Changes to a minibinder designed against DarP

The target is the dual-action ribosomal maturation protein DarP, from Gammaproteobacteria.

Target sequence: MPDANDNNSPDPEQDLAPSKSAVKRQMLALQRLGESLLELNDKQLTQIPITDEQLLLALRETRQIRSNSARKRHLQLIGKLMRHIDPQPIERAIAAIHQGKQTNVDALHHLERLREDILAAGISGVELATARWPEADRQQLRQLVLQHQREIQRGKPPAASRKLFRYLRELQDFYGDAD

Starting binder sequence: MTRRERLERMYRFAMIQYRAALFRMALHALRGEEDTPEGKDDADLAPYLIDKLAQLRREIAAA

The predicted pose of the binder on its target:
Amino acid sequence: MPDANDNNSPDPEQDLAPSKSAVKRQMLALQRLGESLLELNDKQLTQIPITDEQLLLALRETRQIRSNSARKRHLQLIGKLMRHIDPQPIERAIAAIHQGKQTNVDALHHLERLREDILAAGISGVELATARWPEADRQQLRQLVLQHQREIQRGKPPAASRKLFRYLRELQDFYGDAD
Amino acid sequence: MTRRERLERMYRFAMIQYRAALFRMALHALRGEEDTPEGKDDADLAPYLIDKLAQLRREIAAA
């Protein structure tokens, strides 16, 4: 029986509250902010001024969630916790991280070229990534190359290419260049 | 860098990937996108990363 979703929502003391459209826009903005936090690597997260202990705990505990219903509840919890923080310092810190990435346009072009080289080489392209980042997960790289080959054979959209670029960016952001 | 320090670094990276996959799975469910290729890919990635995290934890304990 649904009880938390529908009833007991009205609060007459909220006559000055935002419209339903404004509330929806605020919720979407908070969801985008939460998404941005989850996309950051560990080093980048240390730059974000998260002071809410409940939010930090919720982010840490997501790894142990195994059911789809529990995962939905965690997203709802994270969204609720995001409403109780000042989002501006977090948005500024994320923007500063993005400004650093914008100033590294040549690095992004090198990642795009590496992605194309990996996919063109097939399975042996995994070596191109591990030569640069020895700690890269060879199994994930192999599965992305195999998915790309299947997409070409079946004429499917290039999802593997986007996922490989995301993975290469994560490697670059976390490990940096191999010395 | 010691073998333990390298493994701990790999563990931290895998944890970040795992949390990101869980968050994307929650968004897929909220948006009704669980059956899309992206939704299925994240649903497969999360249990893989759980196993990888468990393996790394064992290797760290042995180092």

No experiment stands behind what follows: the structures and the binding outcomes are all computed predictions.

The first variant has glutamine in place of Arg19, a residue of the binder's first helix that makes no steady contact with the target. The change is predicted to make the binder bind better. Gln19 only grazes the target's His98, but the binder shifts: its Ile16 now rests on His98, its Phe23 meets the target's Ile94, and its Arg31 hydrogen-bonds to the backbone of the target's Met82. The gain may owe more to this repositioning than to the glutamine's own contact. This variant becomes the current lead.

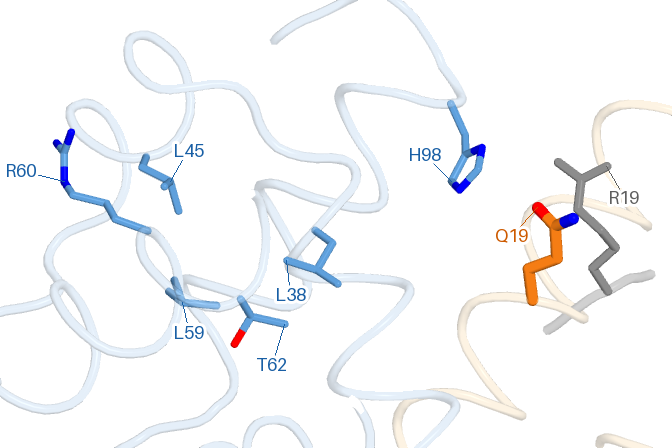
Glutamine (new side chain, orange) in place of Arg19 (old side chain, gray), with target residues in blue, including Leu59, Arg60 and His98. The close-ups each come from a single predicted structure, whose polar contacts are dashed; the discussion ignores those that don't recur across predictions.

The next variant puts arginine in place of Gln17, which hydrogen-bonds from the first helix to the target's Gln140 and Glu170 and lies against its Tyr167. Following this change, the modelled complex shows improved binding. Arg17 keeps the Gln140 hydrogen bond, lies along Tyr167 and Glu170, and forms a salt bridge with Glu170. Turning a neutral hydrogen bond into a charge pair probably explains the gain, which comes even though the binder shifts and loses some contacts, including those of Ile16 with His98 and Arg31 with Met82. Arg17 joins Gln19 in the current lead.

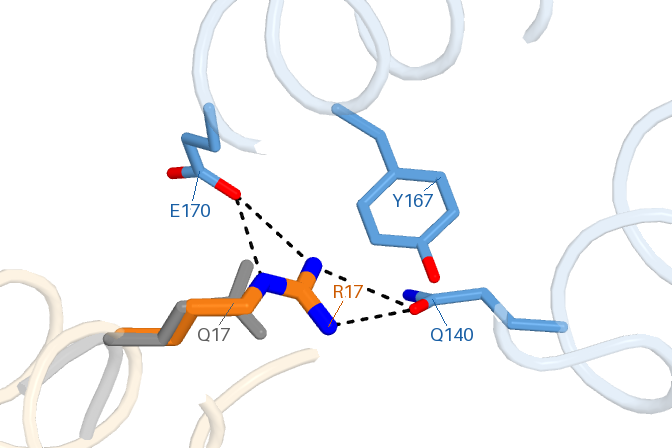
Arginine in place of Gln17, with the target's Gln140, Tyr167 and Glu170 and the old binder overlaid on the new pose.

Glutamate in place of Gly32 alters a binder loop position that has no lasting contact with the target. The prediction is that binding stays about the same. Glu32 finds no partner either, so the added charge apparently has little to act on. The lead keeps its glycine.

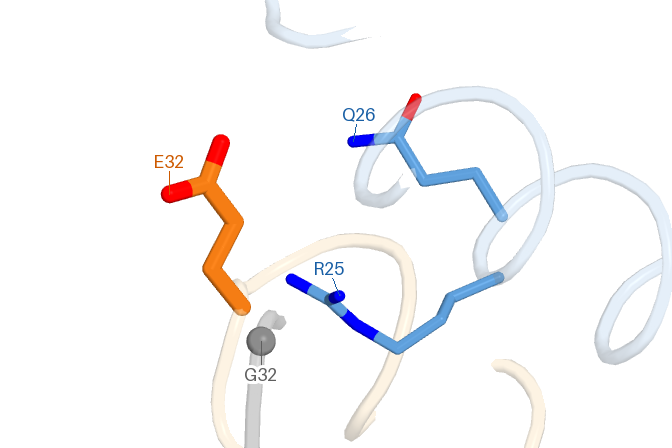
Glutamate in place of Gly32, with the target's Arg25 and Gln26.

Another variant has aspartate in place of the binder's Ala29, which sits late in the first helix and just brushes the target's own Ala29. The binder is expected to bind much as before. Its pose shifts and Asp29 makes no steady contact, which suggests that the alanine's light touch is worth little. The change is not kept.

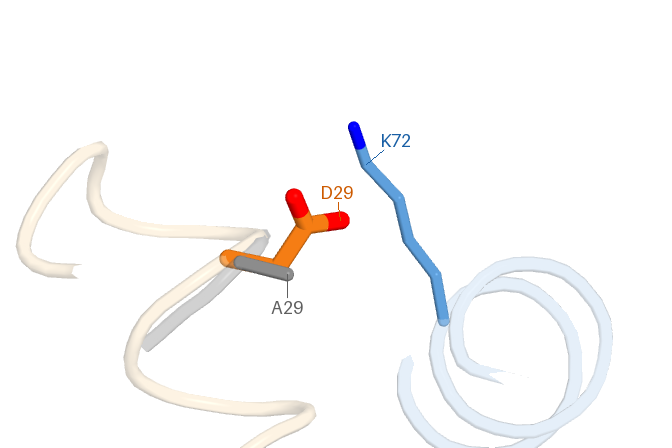
Aspartate in place of the binder's Ala29, with the target's Lys72 and the old binder overlaid on the new pose.

Three changes then come together: asparagine in place of Phe13, proline in place of Arg17 and glutamate in place of Lys52. In the current lead, Phe13 nestles among the target's Tyr167, Glu170, Leu171, Phe174 and Tyr175. Arg17 engages Gln140, Tyr167 and Glu170, while Lys52, on the second helix, pairs with the target's Asp137. With these changes, the computed complex shows impaired binding. The binder settles differently, with Asn13 hydrogen-bonded to the target's Asp173 and the backbone of its Arg169, Pro17 against its Leu108, and Glu52 paired with Arg169. The binder's Arg6 and Arg9 also leave the target's Glu135. Losing an aromatic anchor, placing proline in a helix and reversing a charge could each do harm, and this variant cannot separate them. None is carried forward.

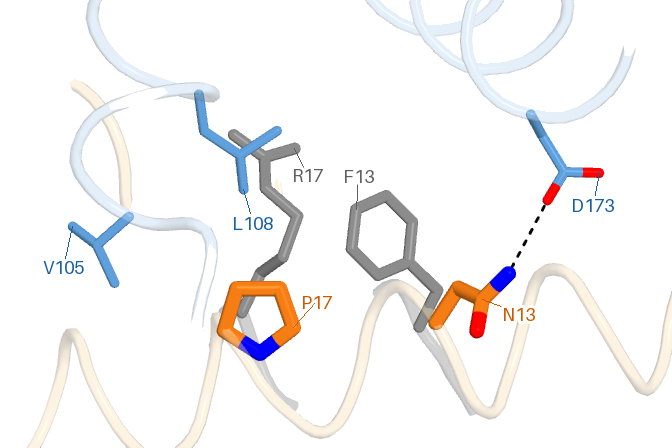
Asparagine in place of Phe13 and proline in place of Arg17, with the target's Val105, Leu108 and Asp173 and the old binder overlaid on the new pose.

Leucine in place of Arg17 is tried alone, at the position that reaches the target's Gln140, Tyr167 and Glu170. The model estimates that this greatly diminishes binding. Leu17 still lies against Tyr167 and Glu170 but can form neither the hydrogen bond nor the salt bridge, and in the shifted pose the binder's Tyr48 no longer rests on Gln140. Taken with the glutamine and arginine results, this suggests that the site needs a polar tip as well as a hydrocarbon stem. Arg17 stays.

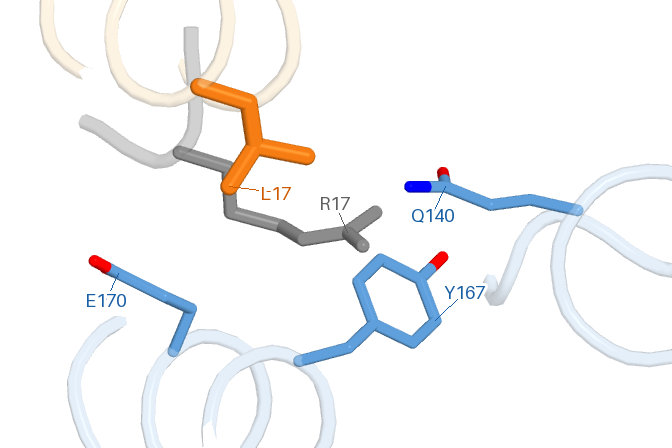
Leucine in place of Arg17, with the target's Gln140, Tyr167 and Glu170.

A further variant combines glutamate in place of Leu30, serine in place of Thr36 and alanine in place of Arg58. Leu30, in the first helix, leans on the target's Ala29 and Glu91, whereas Thr36 in the loop and Arg58 in the second helix have no steady target contacts. Together the changes are predicted to make the binder bind better. The pose shifts, Glu30 only skims the target's Gln64, and Ser36 and Ala58 remain out of contact. These contacts do not explain the gain, and no single change can take the credit. All three pass into the current lead.

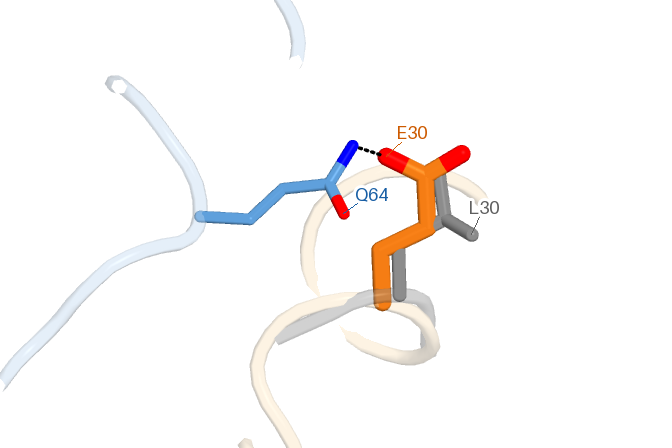
Glutamate in place of Leu30, with the target's Gln64 and the old binder overlaid on the new pose.

On the binder's second helix, leucine is tried in place of Asp41, which forms a salt bridge with the target's Arg162 and lies against its Lys163. Following this change, the modelled complex shows severely impaired binding. Leu41 still touches Lys163, but the salt bridge is gone. A nonpolar side chain cannot offset the positive charges on this stretch of target helix, which is the likely reason for the loss. The lead retains Asp41.

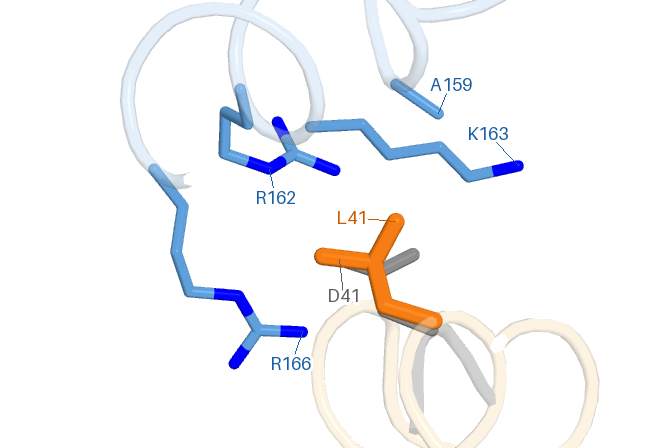
Leucine in place of Asp41, with the target's Ala159, Arg162, Lys163 and Arg166.

Glutamine in place of Met10 changes a first-helix residue that rests on the target's Glu135. The model estimates little effect on binding. Gln10 rests on the same glutamate, so a flexible side chain of similar length seems to serve whether or not it is polar. Met10 remains.

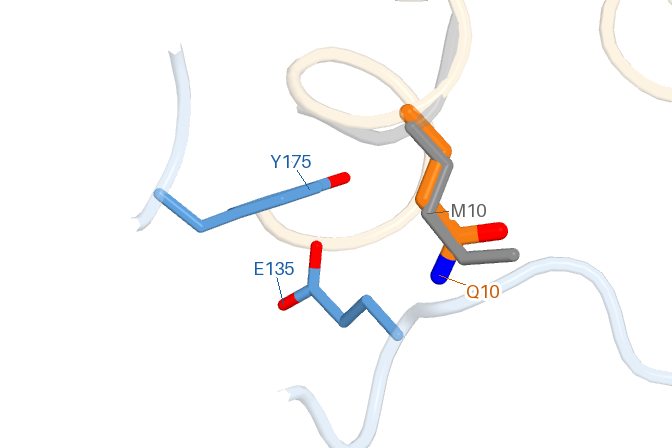
Glutamine in place of Met10, with the target's Glu135 and Tyr175.

One helical turn earlier, lysine is put in place of Arg6, which also lies against the target's Glu135. The binder is expected to bind about as well as the current lead. The pose shifts and Lys6 makes only glancing contact with Glu135. Close packing here may matter little, or the conserved positive charge may be enough. The change is not adopted.

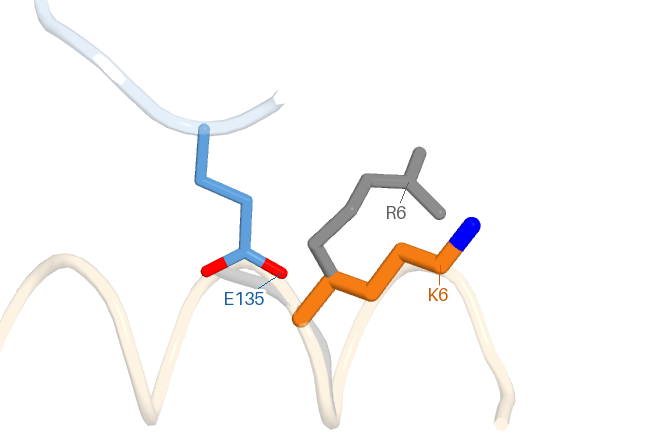
Lysine in place of Arg6, with the target's Glu135 and the old binder overlaid on the new pose.

The next variant has glutamine in place of Glu38. This second-helix residue pairs with the target's Arg162 in the starting design but has no steady contact in the current lead. After the change, the computed complex shows essentially unchanged binding. Gln38 lightly brushes the target's Arg162 and Arg166. Removing this charge probably costs little because, unlike that of Asp41, it is no longer held in a salt bridge. The lead keeps Glu38.

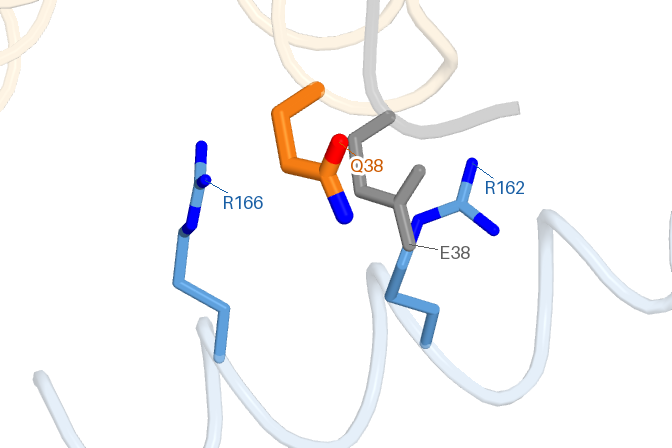
Glutamine in place of Glu38, with the target's Arg162 and Arg166.

Glycine in place of Phe23 removes a first-helix ring that lies against the target's Asp42. The estimate is that binding hardly changes. Gly23 has no steady contact, so the ring seems to contribute little, perhaps because a small charged residue offers it scant nonpolar surface. Phe23 is nevertheless retained.

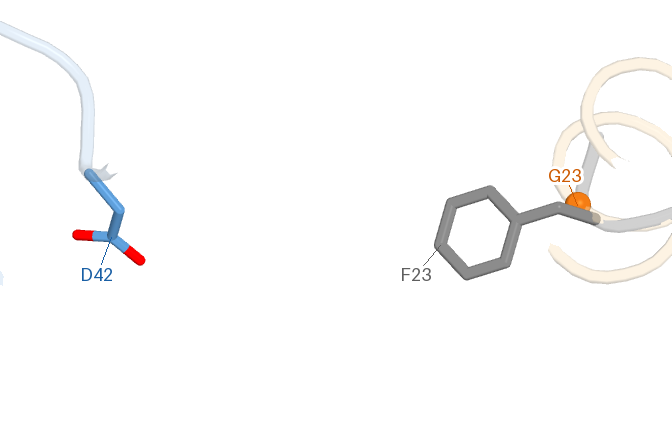
Glycine in place of Phe23, with the target's Asp42.

Arginine in place of Lys40 alters a second-helix position with no regular partner on the target. The change is predicted to leave the binder binding much as it did. Although the pose shifts, Arg40 also stays out of contact, and an exchange of like charges away from the target would be expected to matter little. The current lead stands.

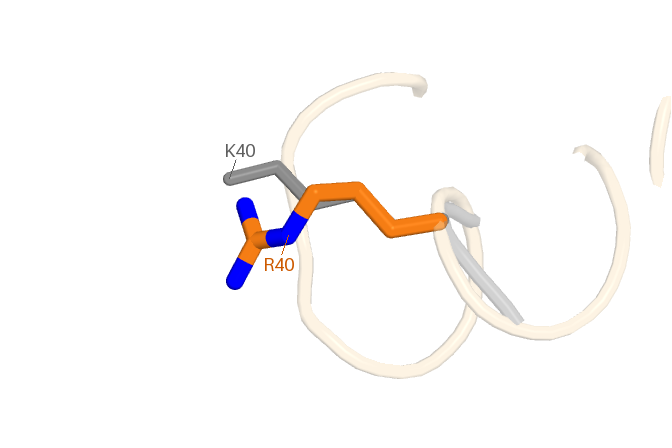
Arginine in place of Lys40, with no target residue near enough to be drawn.

Lysine in place of Asp41 returns to the binder residue that pairs with the target's Arg162 and touches its Lys163. Following this change, predicted binding is severely impaired. The model cannot place the variant on the target with confidence, so no new contacts can be described. The likely cause is the loss of the salt bridge, as with leucine, perhaps compounded by repulsion between positive charges. The change is discarded.

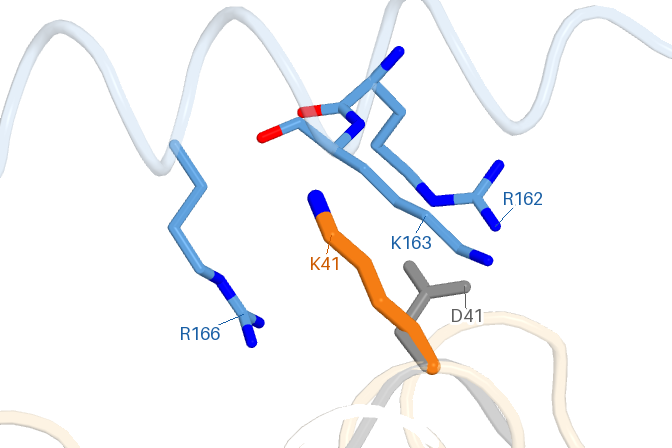
Lysine in place of Asp41, with the target's Arg162, Lys163 and Arg166 and the variant overlaid on the earlier design's pose.

Another variant changes the second helix at three positions, with lysine in place of Pro37, threonine in place of Asp41 and histidine in place of Gln55. Pro37 grazes the target's Arg162, Asp41 pairs with that arginine and touches Lys163, and Gln55 grazes the target's Gln139. The model estimates that the combination sharply diminishes binding. Lys37 skims the target's Pro157, Ala159 and Arg162, Thr41 keeps only the Lys163 contact, and His55 makes no steady contact. The pose shifts, bringing the binder's Lys52 closer against the target's Asp137 and drawing its Arg24 off the target's Arg166. The lost salt bridge is the chief suspect, given the other results at position 41, though the accompanying changes may contribute. None is kept.

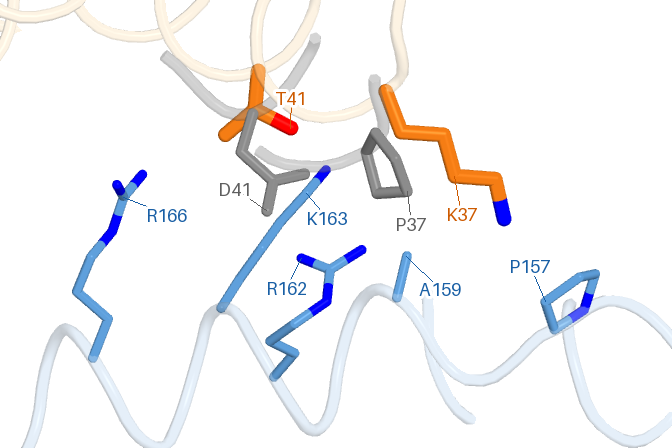
Threonine in place of Asp41 and lysine in place of Pro37, with the target's Pro157, Ala159, Arg162, Lys163 and Arg166.

Asparagine in place of Arg31 changes a first-helix residue whose positive charge sits near that of the target's Arg63. The binder is expected to bind about the same. The pose shifts and Asn31 makes no steady contact, so any repulsion appears to be mild. Arg31 stays.

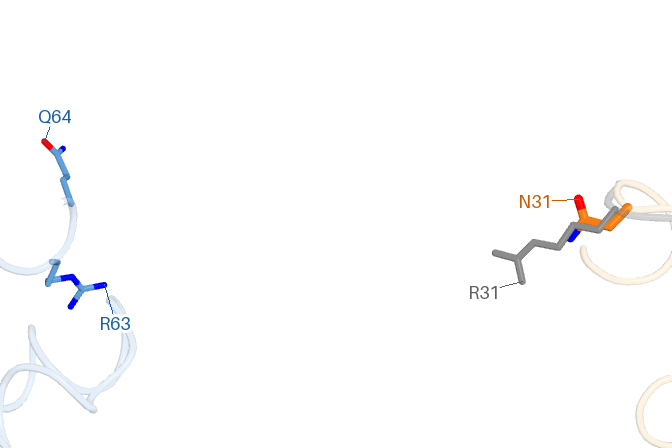
Asparagine in place of Arg31, with the target's Arg63 and Gln64.

The best design overall therefore carries Arg17, Gln19, Glu30, Ser36 and Ala58. It is predicted to bind far better than the starting design, and its interface is modelled with confidence.

Final binder sequence: MTRRERLERMYRFAMIRYQAALFRMALHAERGEEDSPEGKDDADLAPYLIDKLAQLRAEIAAA

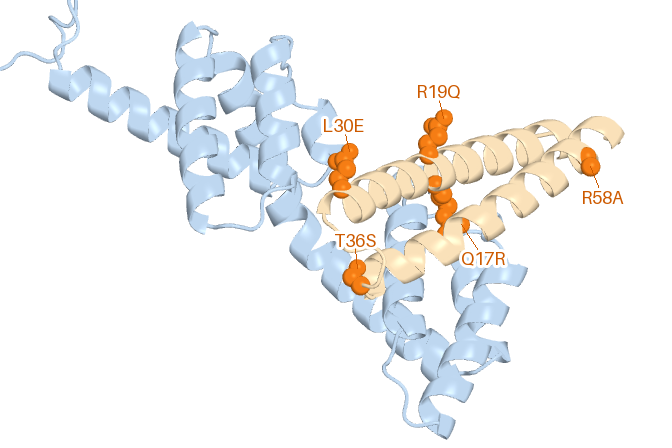
The whole final complex, with the target in pale blue, the binder in pale orange and the side chains that differ from the start as orange spheres.

The predictions favor a binder that meets this target's charges at two places above all. Position 17 calls for a long, polar, preferably positive side chain that can lie along the target's Tyr167 and reach its Gln140 and Glu170. Position 41 calls for a negative charge, with aspartate facing the target's Arg162 and Lys163. Beside it, the binder's Asp42 and Asp44 pair with the target's Arg166 and Lys163.

The modelled interface also rests on aromatic packing, with the binder's Phe13 among the target's Tyr167, Leu171, Phe174 and Tyr175 and its Ile16 on Phe174. The binder's Arg9 pairs with the target's Glu135, while its Tyr48 and Lys52 bond to the target's loop residue Asp137 and the nearby Gln139 and Gln140. None of these is changed alone, so their individual worth is inferred from the structure. Binder positions 6, 10, 23, 29, 31, 32, 38 and 40 tolerate the changes tried. What the predictions argue against is a nonpolar residue at 17, a neutral or positive residue at 41, and replacing Phe13, Arg17 and Lys52 together.